Biochemist: The target is a DUF3887 domain-containing protein from Streptomyces.

Target sequence: MSHNGIARGGKRRLTRAVGTVALAVSALLPAQGSALAASQDDTIALQTLDDIVKGDYTAATAHFDATVRRQLPPDALKKAWRNYEAQFGDYRSHQNPKDVAFGQFTVVSVPLRMAHGPGEFRVSFDRAGAIAGLFFLKPGT

Starting nanobody, numbered sequentially along the chain: QVQLQESGGGLVQAGGSLRLSCAVSGISVSTNNMYWYRQAPGKQRELVAIITAAGRIGYADSAKGRFTISRDNTKNTVYLQMDNLKPEDTAVYYCNATYLAQQYWGQGTQVTVSS

The two are predicted to dock like this:
């Protein structure tokens, strides 16, 4: 797991104070919940990509749901990634994730830079934060 | 070999309904995530609906409340029921599956909604 400020356990205190600029209002920050969920999905997607790139395919499957785990056990994930690199060249880097909500799922798209051109790592997350779908995509897909 | 074949498209008046079918061979719709996409003229292909192997379902905002994805595991077939159709639903509709982290596509079926 990438070490960072992902330790999310913060609570907001609700305070009403006259003459205080510190916003202790009941006006909650609904985006906090959404941002926390999206941030966790992005973190997991990038951790999964990093594990794949490092060749730690067992670690890469840690957040797979039952369906994806059955289809892509570590050996199958390794084969899928190697086939992708055979077509698009060695992995070089990635760009920032982009998230799209899709019903109960969050679809995280991670643009990739491969030796022979651009690629995409795309991951669908369910509400529990499990990986419900995973794709290595070619350009123009 | 994975093959997907869509059917059920056609011309329909606004407010009408169509049911699309996707016959699948080479993989099971019960153990693989299945998707419907569409591509309107001059636009990028967009995701319309998801049904996961576990049966969890998602829709694009434009489809929610009007479209219903379903499957029949015995027939190895995925459906898209489209109700209250609008001219902006005019597109080629594609069935899609993911297998071994790769996408597989059908040939598409044309849906045309007239005013």
């Amino acid at each position: 797991m990438s070490h960072n400020g992902i330790a999310r356990g913060g609570k907001r205190r609700l305070t009403r104070a006259v003459g205080t600029v510190a916003l202790a209002v009941s006006a909650l920050l609904p985006a906090q919940g959404s941002a926390l969920a999206a941030s966790q999905d992005d973190t997991i997607a990038l951790q999964t990509l990093d594990d794949i790139v490092k060749g730690d395919y067992t670690a890469a499957t840690a957040h797979f749901d039952a369906t994806v785990r059955r289809q892509l056990p570590p050996d199958a994930l390794k084969k899928a990634w190697r086939n992708y690199e055979a077509q698009f060249g060695d992995y070089r880097s990635h760009q920032n994730p982009k998230d799209v909500a899709f019903g109960q799922f969050t679809v995280v798209s991670v643009p990739l830079r491969m030796a022979h051109g651009p690629g995409e790592f795309r991951v669908s997350f369910d509400r529990a934060g499990a990986i419900a779908g995973l794709f290595f995509l070619k350009p123009g897909t | 070999q994975v093959q997907l074949q869509e059917s059920g498209g056609g011309l329909v008046q606004a407010g009408g309904s169509l049911r699309l079918s996707c016959a699948v061979s080479g993989i099971s719709v019960s153990t693989n995530n299945m998707y419907w996409y569409r591509q309107a003229p001059g636009k990028q292909r967009e995701l319309v609906a998801i049904i996961t192997a576990a049966g969890r379902i998602g829709y694009a905002d434009s489809a929610k409340g009007r479209f219903t994805i379903s499957r029949d595991n015995t027939k190895n077939t995925v459906y898209l029921q489209m109700d209250n159709l609008k001219p902006e639903d005019t597109a080629v509709y594609y069935c899609n599956a993911t297998y071994l982290a790769q996408q597989y596509w059908g040939q598409g079926t044309q849906v045309t909604v007239s005013s």

The structures and binding effects here are all computed, and would need confirming by experiment.

Is Y59E, in the binder's CDR2, a gain-of-affinity mutation?

Structural biologist: No, predicted affinity is essentially unchanged. Tyrosine and glutamate both only graze the target's F102 and G103, so this side chain seems to contribute little. Binder R56 also stops resting against target D126, at no evident cost. We keep the parent sequence.

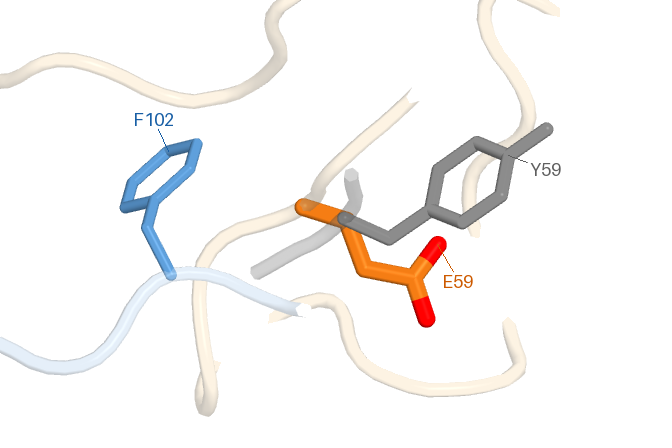
Y59E near target F102, with the old side chain in gray, the new one in orange and target residues in blue. Dashes in these pictures mark polar contacts in a single prediction; only those that persist from model to model count as bonds in the text.

Biochemist: What would you expect from I50K, also in CDR2?

Structural biologist: Expect weaker binding, likely. I50 lies against the ring of target F102, and with lysine the complex can no longer be modelled reliably. I would infer that a charged side chain is a poor replacement at this hydrophobic contact. Isoleucine stays.

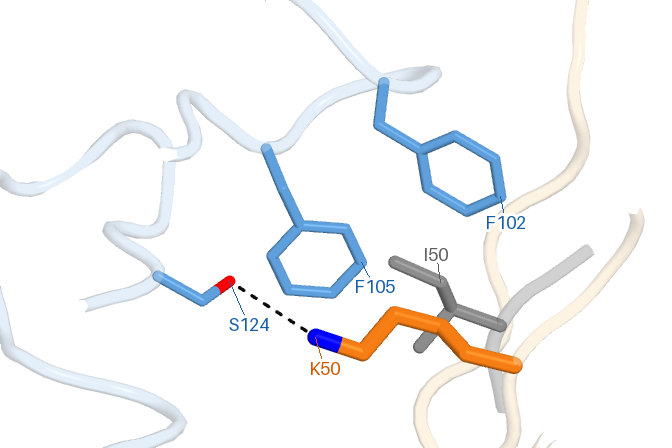
I50K with target F102, F105 and S124.

Biochemist: Would you expect G58A to loosen the binder's hold?

Structural biologist: No, it is predicted to tighten it greatly. Glycine at this CDR2 position hardly reaches target F102 and F105, whereas alanine's methyl group sits against both rings. It probably fills a small hydrophobic gap, and may steady the backbone too. Binder R56 gives up some packing against target Q104 and D126, but the gain prevails. This mutant becomes the parent sequence.

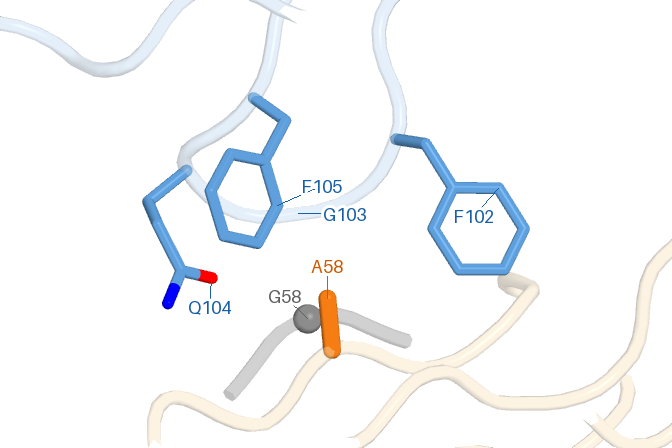
G58A beside target F102, G103, Q104 and F105.

Biochemist: Do I57G, A58P and Y59F together raise affinity?

Structural biologist: No, they sharply reduce predicted affinity, and the mutant has no dependable binding pose. In the parent sequence, I57 makes a backbone hydrogen bond to target Q104, A58 nestles against target F102 and F105, and Y59 is marginal. A flexible glycine beside a constrained proline could distort this stretch of CDR2, but I can't single out a culprit. None is kept.

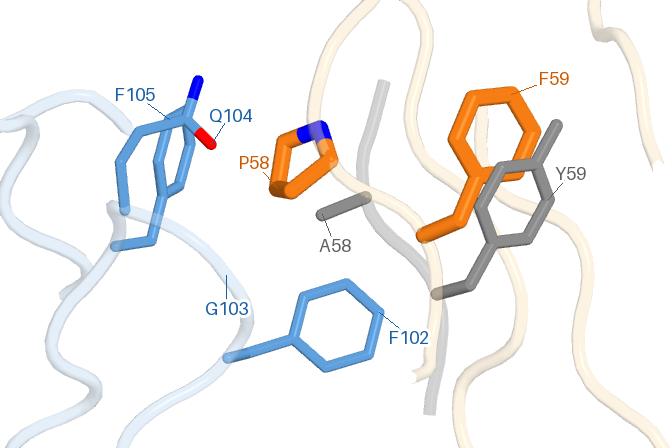
A58P and Y59F with target F102, G103, Q104 and F105.

Biochemist: What should happen with A53G in CDR2?

Structural biologist: Expect roughly unchanged binding. In the parent sequence, alanine just brushes target T67 and Q71, and glycine still brushes T67. The methyl group appears dispensable, though removing it earns nothing here, so the parent sequence stands.

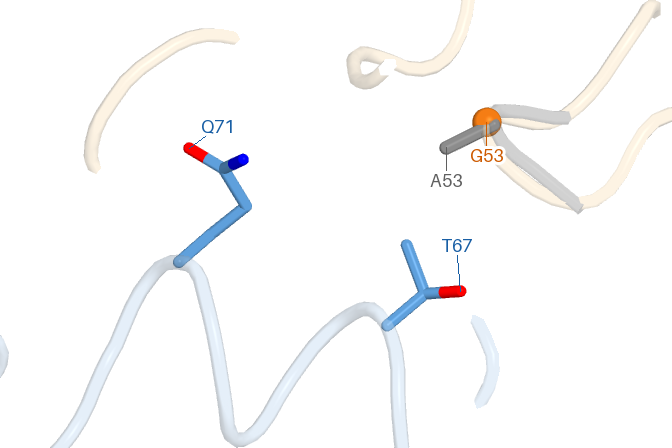
A53G near target T67 and Q71.

Biochemist: Would its neighbor A54F loosen the hold?

Structural biologist: Yes, the modelled hold loosens. Alanine makes only faint contact with target T67, while phenylalanine presses against both A66 and T67. The added contact doesn't explain the loss, although a large ring may sit awkwardly beside this small, partly polar patch. We stay with alanine.

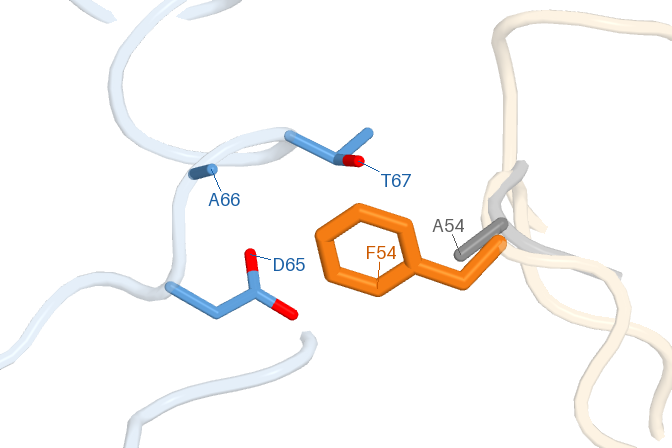
A54F with target D65, A66 and T67.

Biochemist: Does R56T, still in CDR2, gain any affinity?

Structural biologist: No, computed affinity stays about level. Arginine forms salt bridges with target D65 and D126 and leans on target F105, and threonine keeps only the F105 contact. That suggests the salt bridges add little overall, as can happen when charges are nearly as well satisfied by water. The parent sequence is retained.

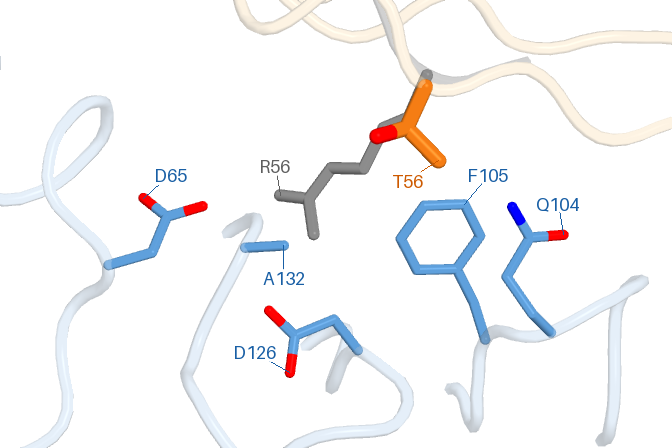
R56T among target D65, Q104, F105, D126 and A132.

Biochemist: What would you expect from Y59F on its own?

Structural biologist: Expect much the same binding. Without the hydroxyl, the ring still skims target F102 and G103, and the mutation isn't adopted. Its harmlessness here points to I57G, A58P or the combination as the trouble in the earlier triple mutant.

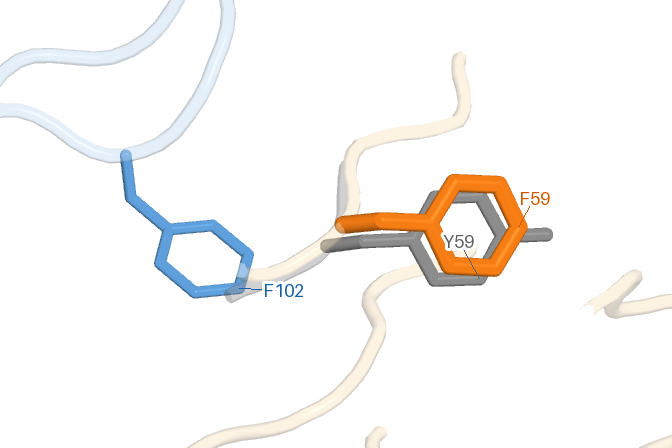
Y59F near target F102.

Biochemist: Would R56F loosen the binder's grip?

Structural biologist: Yes, the predicted grip is far looser. Phenylalanine keeps the contact with target F105 but loses the salt bridges to target D65 and D126, and the binder shifts its pose. Threonine gives up those same bridges without penalty, so the likelier problem is fitting a rigid, bulky ring beside the aspartates. Arginine stays.

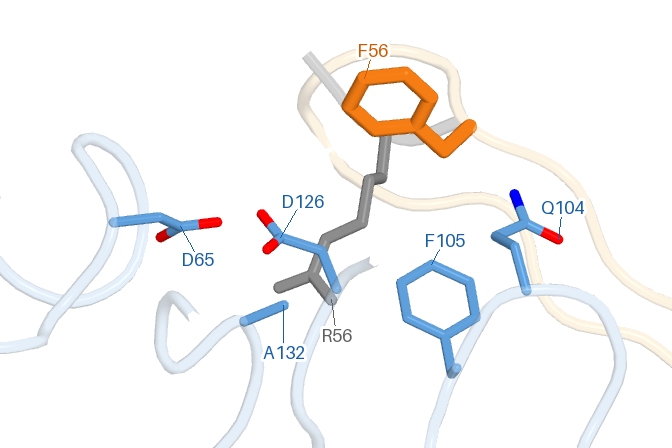
R56F among target D65, Q104, F105, D126 and A132.

Biochemist: Is T98A, in CDR3, a gain-of-affinity mutation?

Structural biologist: Yes, predicted affinity improves. Threonine and alanine both lie against target F135, so no new partner accounts for it. Perhaps a small nonpolar side chain fits that ring more comfortably than a branched one carrying a hydroxyl. T98A joins G58A in the parent sequence.

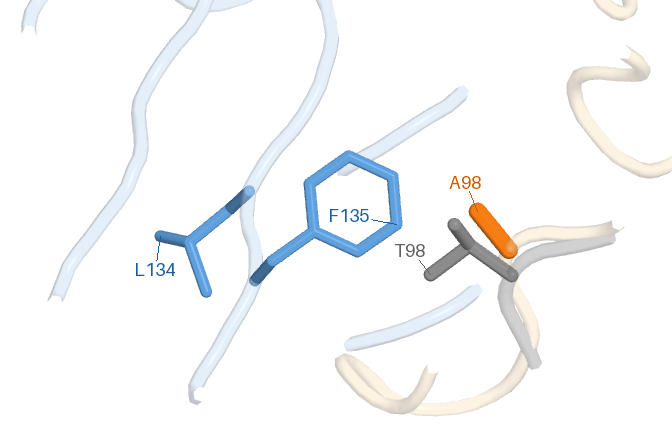
T98A beside target L134 and F135.

Biochemist: What would you expect from Y35F in CDR1, combined with Y99W and L100Q in CDR3?

Structural biologist: Expect binding to weaken. Binder position 35 meets target F135 with either ring, and position 99 has no consistent contact before or after. L100 lightly touches target Q71, L72 and A80, and glutamine keeps only the last two. A polar amide may suit those nonpolar neighbors poorly, or the Y35 hydroxyl may matter, but the effects can't be separated. The parent sequence is unchanged.

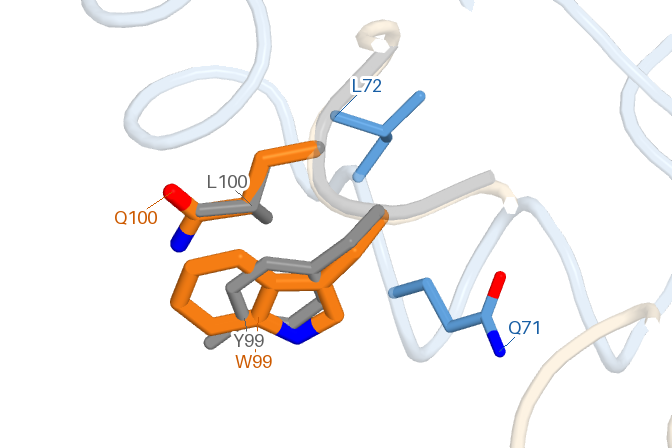
L100Q and Y99W with target Q71 and L72.

Biochemist: Would Q103S, in the binder's CDR3, loosen the hold?

Structural biologist: No, the computed hold is about the same. Glutamine lies across target F135 and L137, while the shorter serine reaches only F135. The L137 contact looks expendable, but with no gain the mutant is set aside.

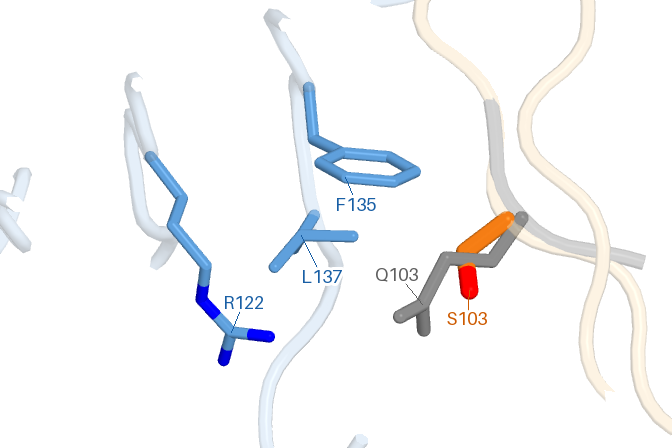
Binder mutation Q103S with target R122, F135 and L137.

Biochemist: Does Y59M, back in CDR2, increase affinity?

Structural biologist: No, predicted affinity hardly moves. Methionine, like tyrosine, only skirts target F102. Acidic, aromatic and flexible nonpolar replacements all behave alike here, which fits a position on the fringe of the interface. We keep tyrosine.

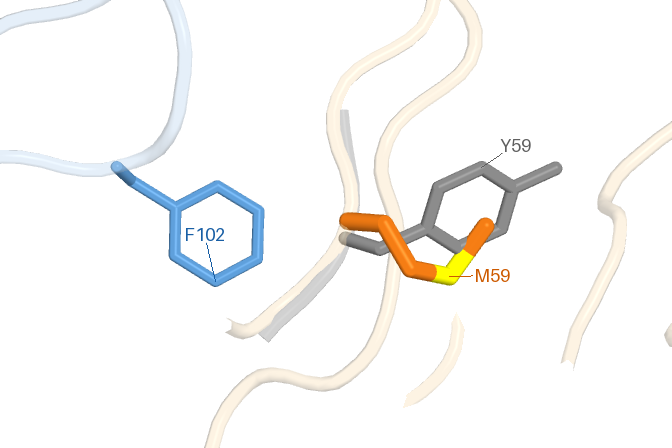
Y59M near target F102.

Biochemist: What would you expect from A53G, Y99R and Q103S applied together to the binder?

Structural biologist: Expect stronger binding, probably. A53, which rests on target T67 in the current parent sequence, becomes a glycine that only grazes it. Serine 103 keeps target F135 and loses L137, and arginine 99, like the tyrosine, has no stable partner. Elsewhere, binder N32 now packs against target Q71, and binder L100 against target A76 and K79, so the loops may settle more closely onto the helices.

A53G and Q103S each look neutral alone, but Y99R is never seen alone, so I can't tell its effect from a cooperative one. All three enter the parent sequence.

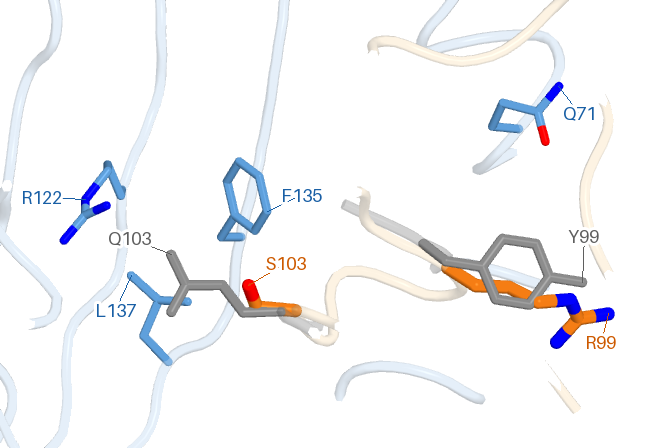
Binder mutations Q103S and Y99R with target Q71, R122, F135 and L137.

Biochemist: Would you expect R56E to loosen the hold?

Structural biologist: No, the hold is predicted to stay about as it is. Glutamate loses arginine's salt bridges to target D65 and D126 and puts a negative charge near D126, yet still touches target F105. Together with the threonine and phenylalanine mutants, this suggests that shape matters more than charge at binder position 56. The parent sequence keeps arginine.

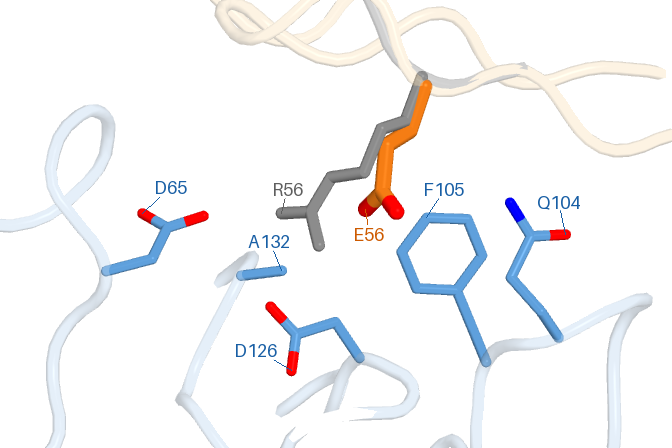
R56E among target D65, Q104, F105, D126 and A132.

Biochemist: Which design comes out best overall?

Structural biologist: The one carrying A53G, G58A, T98A, Y99R and Q103S. It is predicted to bind far better than the starting nanobody, with a confidently modelled interface.

Its sequence is: QVQLQESGGGLVQAGGSLRLSCAVSGISVSTNNMYWYRQAPGKQRELVAIITGAGRIAYADSAKGRFTISRDNTKNTVYLQMDNLKPEDTAVYYCNAARLAQSYWGQGTQVTVSS

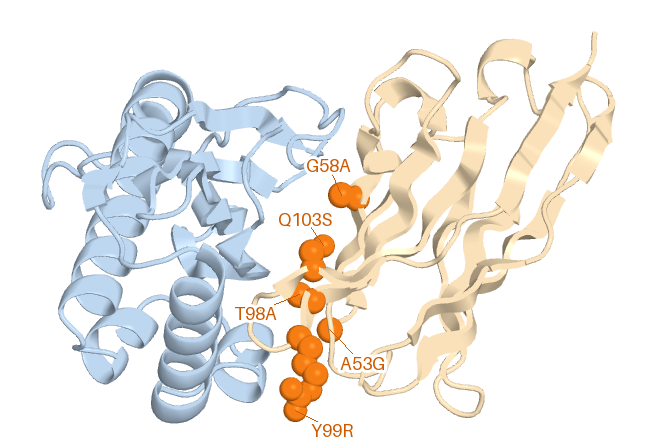
The whole final complex, with the target in pale blue, the binder in pale orange and side chains that differ from the start as orange spheres.

Biochemist: So what does this target want from a binder?

Structural biologist: The predictions favor close nonpolar contact with the phenylalanines on its strands. Target F102 is covered by binder L47, I50, A58 and A60, and target F105 by binder T52, R56 and A58. Target F135 is met by binder Y35, A98, A101 and S103. The clearest preferences are alanine over glycine at 58, alanine over threonine at 98, and hydrophobic isoleucine over lysine at 50.

Hydrogen bonds involving backbone surround these contacts, joining binder T31 to target Q71, N33 to A132, A54 to T67, I57 to Q104 and A101 to F136. Binder L100 lies along the helix bearing target A76, K79 and A80, though its importance is never isolated.

There is room to vary binder position 59, while 53 and 103 accept smaller residues, and 56 tolerates threonine or glutamate despite arginine's salt bridges. The predictions argue against a charge at 50, bulky rings at 54 or 56, and putting glycine and proline together at 57 and 58.